Side-chain swaps in a minibinder against a bacterial tRNA methyltransferase

The target is a bacterial tRNA (cytidine(34)-2'-O)-methyltransferase, an enzyme that methylates the ribose at the wobble position of certain tRNAs. The site comprises a target strand and the loops and helices around it, and the binder is a 94-residue miniprotein. All structures here are computed, and every verdict on binding rests on a prediction, not a measurement.

Target sequence: MSMRIVLIHPDIPQNTGNIARLCVATNCELHLVRPLGFSITDKHLKRAGLDYWKYLKLFIYDSLEEFVSNLNGNFYFFSSRGQRVYTSIRYEKNDWLIFGSETKGFPEIIYQKFPDKIFTIPMFGPVRCLNLANSVAIVVYEGIRQMEKF

Starting binder sequence: MRRVLVLEARDARGNLLARYYFKAEGRSDEEILADFRDVLGFAFERARGEVTVRLREQGSSEAEEIPVDAADEAEREAAYRALLEIWRRRRRRR

This is the structural model for those sequences.
């Protein structure tokens, strides 16, 4: 039931730490695409991940180019610029679920190269975006809901 | 064609702790050593015991394995140096 959670250029170590815990709890891989706004050994990252870190499967890519060259199978980018809703995806094992920077979103090249792979989490209130860790949790558990039939 | 290298760390049971994909070119010794310290520092802090470290070309299973007692600072430092030397050799090979 493993999916691959990708954070492109994450800036806030606490969000990545919370997502790392989510990945361990859901048996997902965590993939980080440099540059990061923090060191992997950052204390805020460590504090969020405490007892779960030994179970984390962590993958790091030196650049977006390295990451894209490793993409295979089904992959989906989550952005407010997406026209299709995240629930329209048929999630499967080994799918890549890709999220952008807290402050900058995705690099523009992602929208240019993959316009048909951009999906959104709808917003119904006056907030323009969700916290990165919340967005990841929403998408991951929709995928799990579909695959586990609940 | 640019070659991609893969740094890997596994615990004593063979579970993957970290994997790092990077280009062989365009890096100074100091830069790559800093990357090794950052990625493996994460792995060593989480593993309590032996960690096996490997540096290989992407798509190849050929790698020298370096067993490291994660609790022993001298072994960690020696591993970084050994990895740098492996990287230097692989960078020069055809």
């Amino acid at each position: 039931m493993s999916m691959r959670i990708v954070l492109i250029h994450p800036d806030i170590p606490q969000n990545t730490g919370n997502i790392a815990r989510l990945c361990v709890a859901t048996n997902c891989e965590l993939h980080l695409v440099r540059p990061l706004g923090f060191s992997i050994t950052d204390k805020h990252l460590k504090r969020a991940g405490l007892d779960y870190w030994k179970y984390l499967k962590l993958f790091i890519y030196d650049s977006l180019e390295e990451f894209v060259s490793n993409l295979n199978g089904n992959f989906y980018f989550f952005s407010s610029r997406g026209q299709r809703v995240y629930t329209s995806i048929r999630y499967e094992k080994n799918d890549w679920l890709i999220f952008g920077s807290e402050t900058k979103g995705f690099p523009e090249i992602i929208y240019q190269k993959f316009p048909d792979k951009i999906f959104t989490i709808p917003m119904f209130g006056p907030v323009r975006c969700l916290n990165l860790a919340n967005s990841v949790a929403i998408v991951v558990y929709e995928g799990i809901r579909q695959m586990e039939k609940f | 064609m640019r070659r991609v290298l893969v740094l890997e760390a596994r615990d004593a049971r063979g579970n993957l702790l970290a994997r790092y994909y990077f280009k062989a070119e365009g890096r100074s010794d100091e830069e790559i050593l800093a990357d090794f310290r950052d990625v493996l520092g994460f792995a060593f802090e989480r593993a309590r015991g032996e960690v096996t470290v490997r540096l290989r070309e992407q798509g190849s299973s050929e790698a020298e394995e370096i067993p490291v007692d994660a609790a022993d600072e001298a072994e960690r430092e020696a591993a970084y140096r050994a990895l740098l030397e492996i990287w230097r050799r692989r960078r020069r090979r055809r």

In the starting model, the binder's second strand pairs with the backbone of target Leu58, Ile60 and Asp62. Its first helix runs past target Arg34 and Ser39 to a hydrophobic patch formed by Ile40, Trp53, Leu56 and Leu58. Each mutant is made from and compared with the baseline, the best design so far, which is initially the starting binder.

The first mutant combines Y21K with F42Y, and predicted affinity decreases sharply. In the baseline, binder Tyr21 sits on the pairing strand against target Tyr61 and Asn70, while Phe42 on the binder helix covers the hydrophobic patch. The mutant cannot be placed reliably on the target, and this pair alone does not show which swap is responsible.

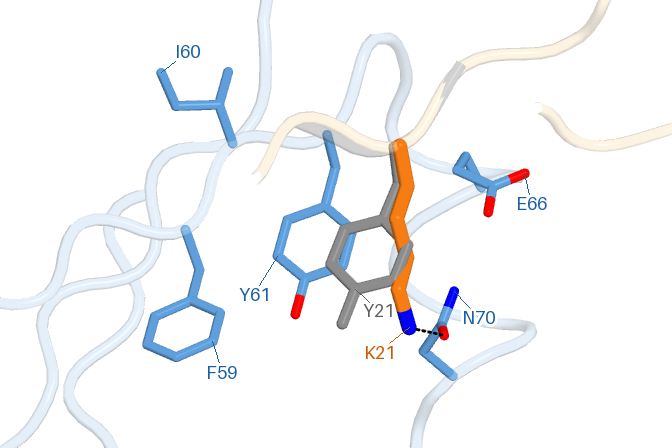
Y21K is shown near target Tyr61 and Asn70, with the old side chain gray, the new one orange and target residues blue. Only one of the repeated predictions is pictured each time, with dashes for its possible hydrogen bonds; only those that persist from model to model count as bonds in the text.

Y21H with F42L also underperforms by a wide margin in silico. Histidine offers target Tyr61 a smaller, more polar ring, and leucine offers the hydrophobic patch no ring at all. Either could loosen the packing, but there is no dependable model of the complex to inspect.

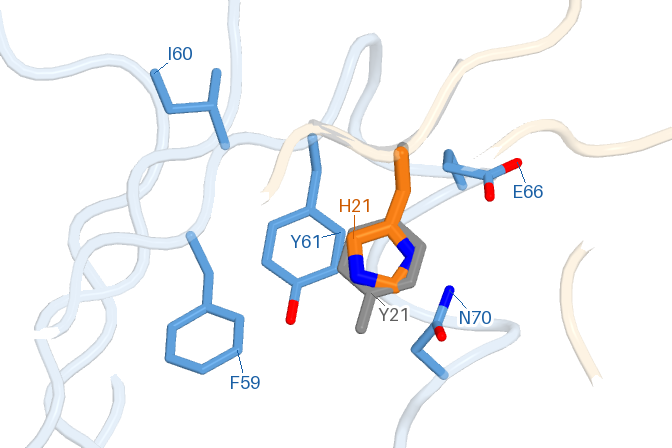
Y21H is shown with target Phe59, Tyr61 and Asn70.

With Y21K alone, the modelled interaction gets much weaker. The binder's placement is again uncertain, so this swap is enough to account for the first mutant's result. A flexible, charged lysine probably cannot replace the flat ring that lies against target Tyr61.

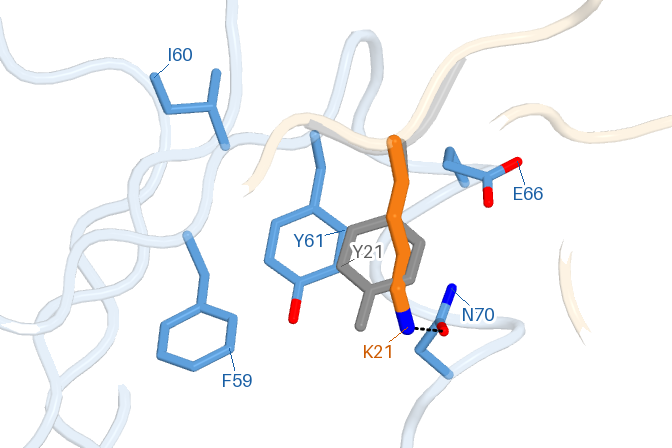
The single swap Y21K appears beside target Ile60, Tyr61 and Asn70.

Pairing R27N with D38L brings a large decrease in predicted affinity. In the baseline, Arg27 in a binder loop forms a salt bridge with target Asp62. Binder Asp38 forms another with target Arg34 and hydrogen-bonds to Ser39 and the Ile40 backbone. The mutant has no trustworthy bound arrangement, plausibly because these polar links are lost, though the two swaps are not separated.

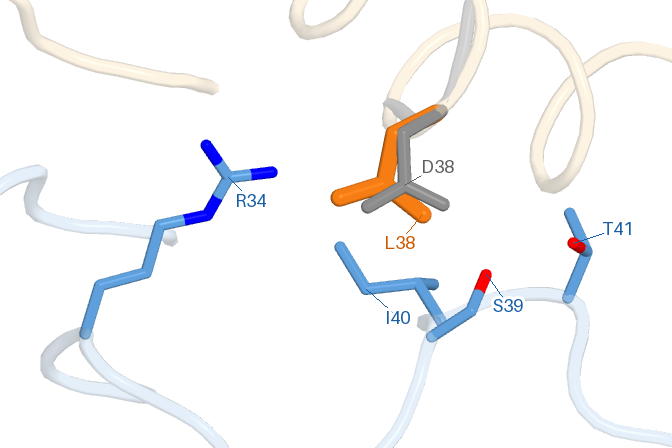
D38L, overlaid on the earlier design's pose, is shown with target Arg34, Ser39 and Ile40.

The F22G and E45G mutant underperforms in silico. Binder Phe22 rests against target Asp62, which Gly22 only grazes, and Gly45 loses the salt bridge from Glu45 to target Lys46. Binder Tyr20 also loses its hydrogen bonds to target Arg34 and Asp62, and binder Lys23 its salt bridge to target Glu65. Glycine may thus loosen the strand and helix as well as removing contacts.

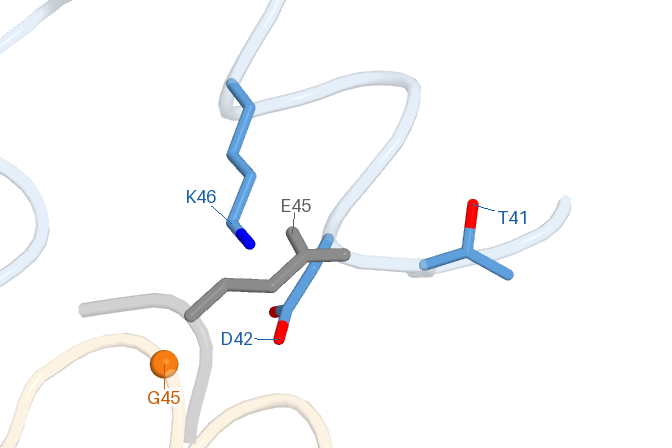
E45G is shown with target Thr41, Asp42 and Lys46.

When D35L is combined with T52R, the modelled interaction gets weaker. Asp35 on the binder helix forms a salt bridge with target Arg34 but lies near the like charge of target Asp62, whereas leucine makes little contact with either. Position 52, on the binder's third strand, has no lasting target contact before or after. Losing a polar partner for Arg34 is a plausible cause, although an indirect effect of T52R remains possible.

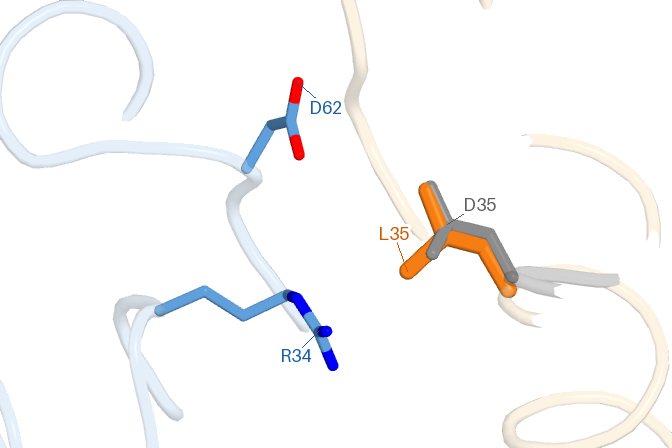
D35L is shown beside target Arg34 and Asp62.

D35S with F42H leaves predicted affinity about unchanged, and neither swap is carried forward from this mutant. Binder Ser35 hydrogen-bonds to target Arg34 without placing a negative charge near Asp62. Binder His42 still meets target Ile40, Trp53 and Leu58, but no longer Leu56. The swaps may both be neutral, or their effects may cancel.

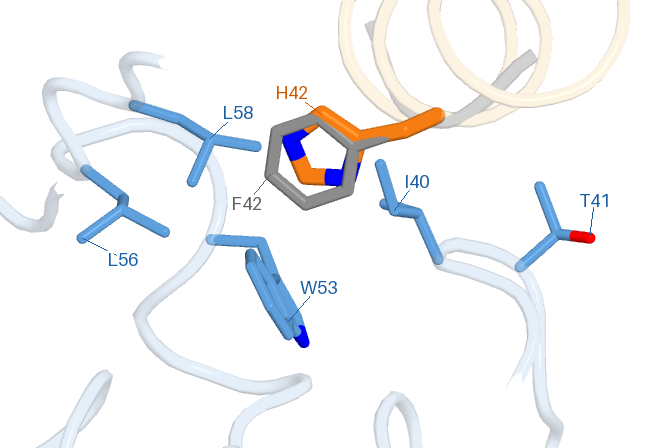
F42H is shown among target Ile40, Trp53, Leu56 and Leu58.

The single swap Y20Q decreases predicted affinity greatly. Tyr20, on the binder's pairing strand, lies against target Arg34, Ile60 and Asp62 and hydrogen-bonds to the two charged residues. The mutant yields no reliable complex, which suggests that a polar amide cannot substitute for the bulk and reach of tyrosine.

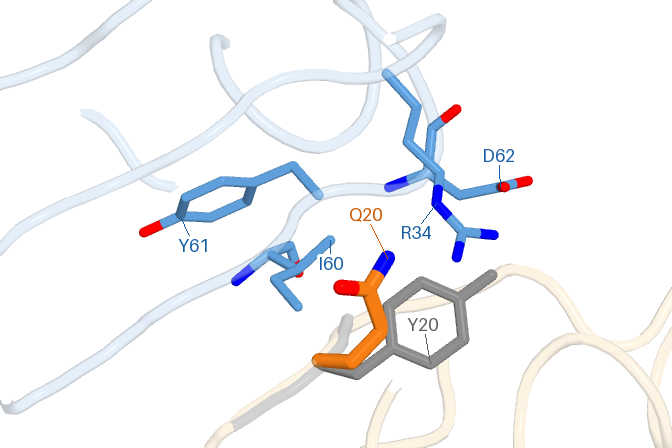
Y20Q, overlaid on the earlier design's pose, is shown with target Arg34, Ile60 and Asp62.

The L17E mutant falls far below the baseline in silico. Binder Leu17 makes a backbone hydrogen bond to target Leu58, which glutamate could in principle keep, yet the mutant cannot be positioned with any certainty. The contacts do not explain this result.

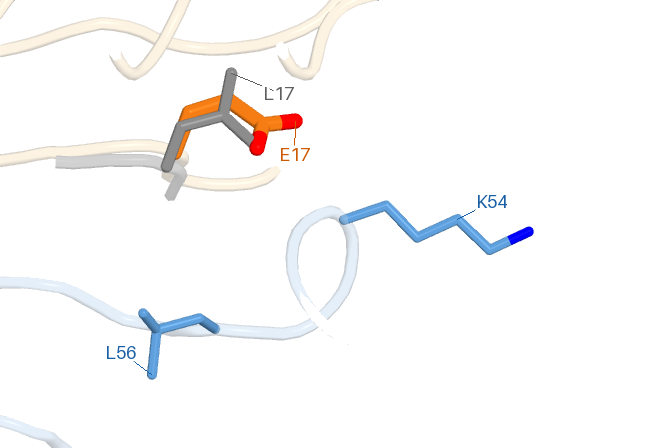
L17E is shown with target Lys54 and Leu56.

With R19M and D35S together, predicted affinity increases, and this mutant becomes the baseline. Like the arginine before it, binder Met19 pairs with the backbone of target Leu58 and Ile60 and leans on Phe59. Binder Ser35 trades the salt bridge to target Arg34 for a hydrogen bond, and binder Arg2 gains packing against target Glu65. Methionine may suit the phenyl ring better, and serine may relieve repulsion from target Asp62, but neither swap is tested alone.

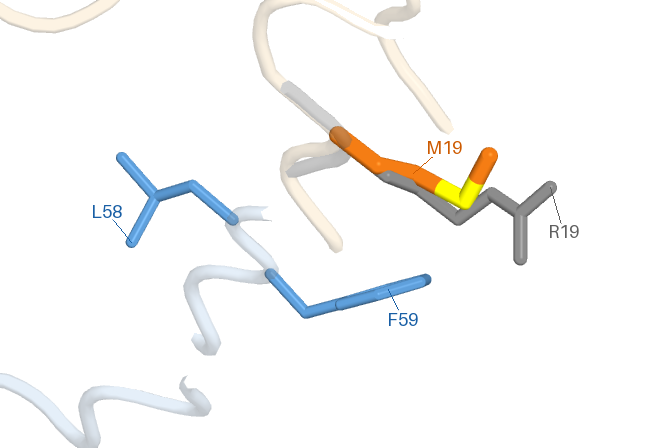
R19M is shown beside target Leu58 and Phe59.

Adding A18V makes the modelled interaction stronger, and the swap is kept. Binder Ala18 scarcely reaches target Leu58, whereas valine fits against both Leu58 and Ile60. The larger side chain probably fills a hydrophobic gap, and its branched shape also suits a strand.

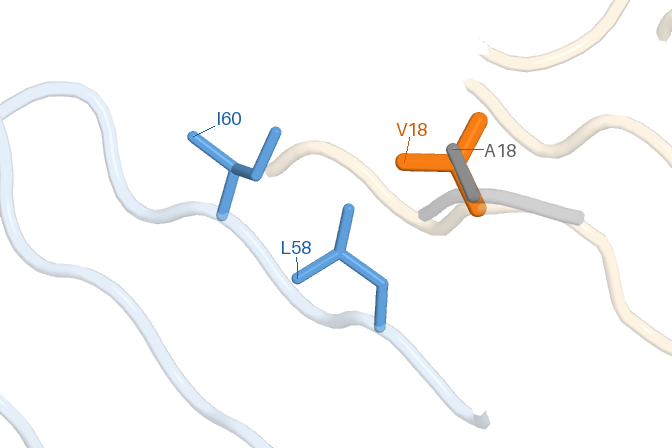
A18V is shown beside target Leu58 and Ile60.

A mutant carrying Y20N and Y21R underperforms this new baseline in silico. Binder Asn20 hydrogen-bonds to target Asp62 and the Ile60 backbone but loses the link to Arg34. Binder Arg21 preserves the strand pairing and the contacts with target Tyr61 and Asn70. It adds a hydrogen bond to Asn70, while binder Gln58 loses its own. The new polar contacts apparently do not make up for what the tyrosines supply.

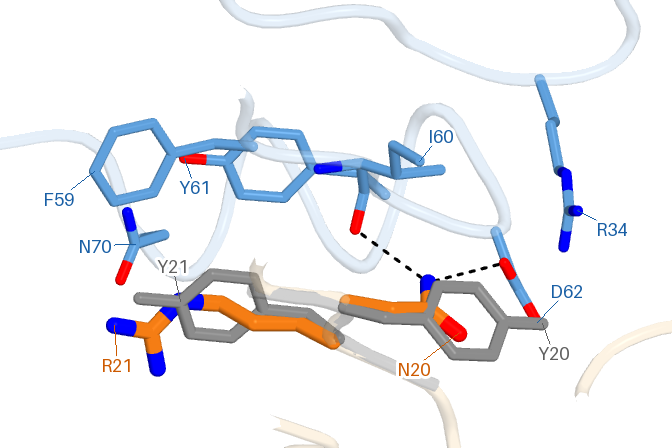
Y20N and Y21R are shown with target Arg34, Ile60, Tyr61, Asp62 and Asn70.

D38E with F42Y outperforms the baseline in silico, and both swaps are carried forward. In the outgoing baseline, binder Asp38 retains only its hydrogen bond to target Ser39. Glu38 keeps that bond, forms a salt bridge with target Arg34, hydrogen-bonds to the Ile40 backbone and nestles against Ser39 and Ile40. Binder Tyr42 covers target Ile40, Trp53 and Leu58 just as phenylalanine does. The contacts point to the longer reach of glutamate, although no mutant isolates it.

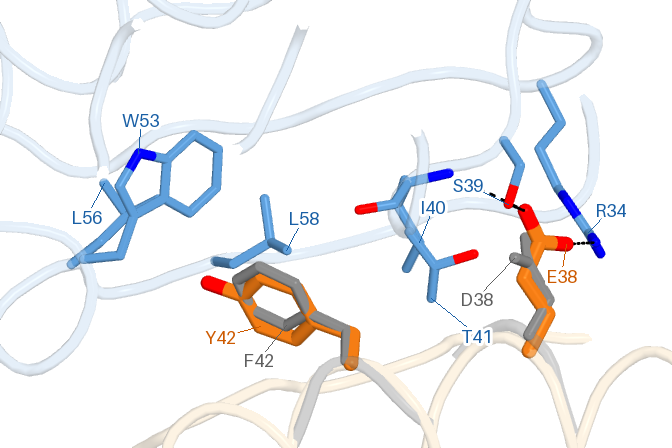
D38E and F42Y are shown with target Arg34, Ser39, Ile40, Trp53 and Leu58.

On this baseline, Y21K again causes a large decrease in predicted affinity. This time the complex can be inspected: binder Lys21 keeps the backbone pairing and the contact with target Tyr61. However, it exchanges packing against target Asn70 for a hydrogen bond, and binder Gln58 loses its bond to that residue. Intact strand pairing thus appears not to compensate for the missing tyrosine.

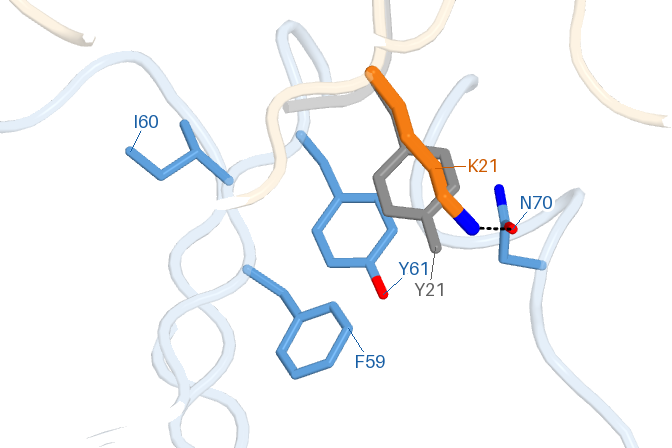
Y21K is shown with target Phe59, Ile60, Tyr61 and Asn70.

Y20N by itself makes the modelled interaction far weaker. Binder Asn20 still touches target Ile60 and hydrogen-bonds to its backbone and to Asp62, but it loses all contact with Arg34 and no longer lies against Asp62. Together with Y20Q, this suggests that the position needs a side chain large enough to span these residues. The milder decrease alongside Y21R comes from a different baseline, so it does not establish a rescue by arginine.

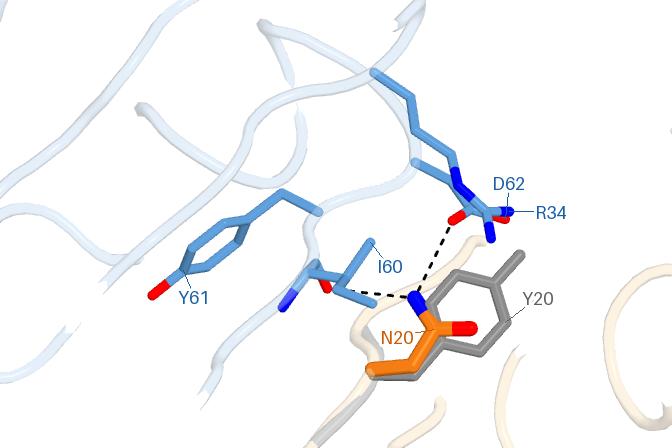
Y20N is shown with target Arg34, Ile60 and Asp62.

Predicted affinity decreases steeply for K23N with Y42I. Binder Asn23 gives up the salt bridge to target Glu65 and most of the contact with Glu66. Binder Ile42 stays against target Ile40 and Leu58 but loses Trp53. New hydrogen bonds from binder Arg46 to the backbone of target Trp53 and Lys54 do not offset the change, which could stem from the lost charge, the lost ring or both.

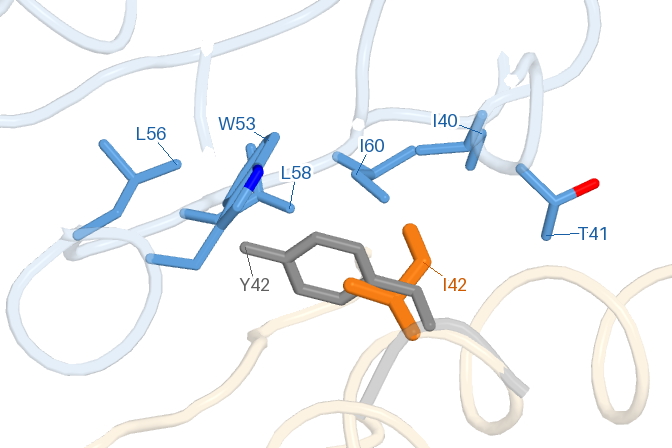
Y42I is shown among target Ile40, Trp53 and Leu58.

The E38Q and V39L mutant underperforms severely in silico, and its position on the target is unresolved. Glutamine removes the charge that binder Glu38 presents to target Arg34. Leucine adds bulk where binder Val39 only brushes target Ile40 and Ile60. A lost salt bridge and crowding are both possible, and this mutant cannot distinguish them.

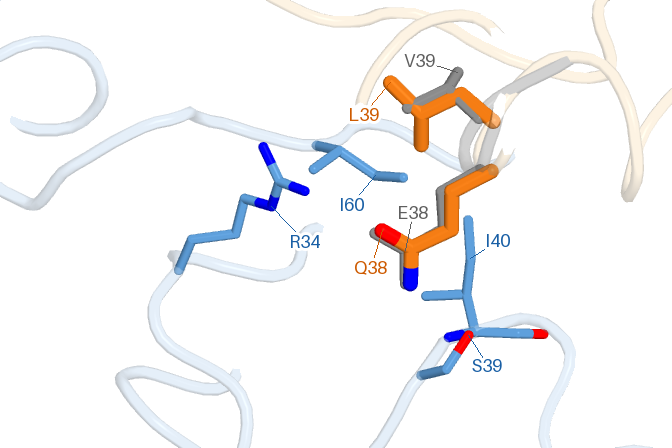
E38Q and V39L, overlaid on the earlier design's pose, are shown with target Arg34, Ser39, Ile40 and Ile60.

The best design overall carries A18V, R19M, D35S, D38E and F42Y. It far outperforms the starting binder in silico, and its interface is predicted with confidence.

Final binder sequence: MRRVLVLEARDARGNLLVMYYFKAEGRSDEEILASFREVLGYAFERARGEVTVRLREQGSSEAEEIPVDAADEAEREAAYRALLEIWRRRRRRR

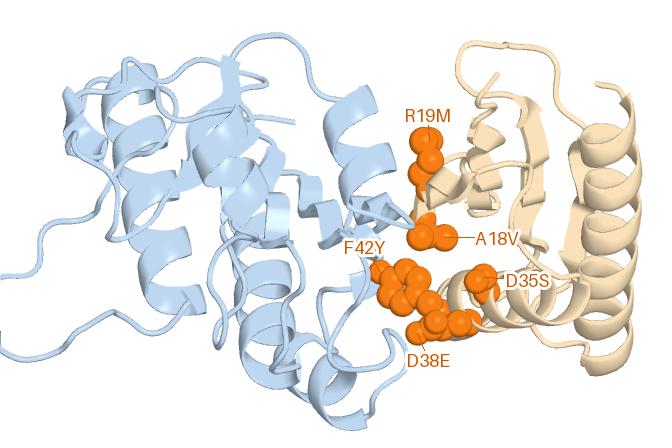
The whole final complex is shown with the target pale blue, the binder pale orange and the side chains that differ from the start as orange spheres.

The predictions favor a binder strand that pairs with target Leu58, Ile60 and Asp62 and supports that pairing with side-chain packing. The clearest evidence, from single swaps, is for binder Val18 against target Leu58 and Ile60, binder Tyr20 spanning target Arg34 and Asp62, and binder Tyr21 against target Tyr61 and Asn70. Paired swaps give more tentative support to methionine at binder position 19 and a positive charge at 23, facing target Glu65. On the binder helix, they favor a small, neutral hydrogen-bonding residue at 35, a long acidic one at 38 to reach target Arg34 and the Ser39 loop, and an aromatic ring at 42 against target Trp53.

In the binder, the predictions disfavor amides at position 20, lysine at 21 and glutamate at 17. With less certainty about the individual causes, they also argue against glycine at 22 and 45, leucine at 35 and 39, aliphatic residues at 42, and removing the charges at 23, 27 and 38.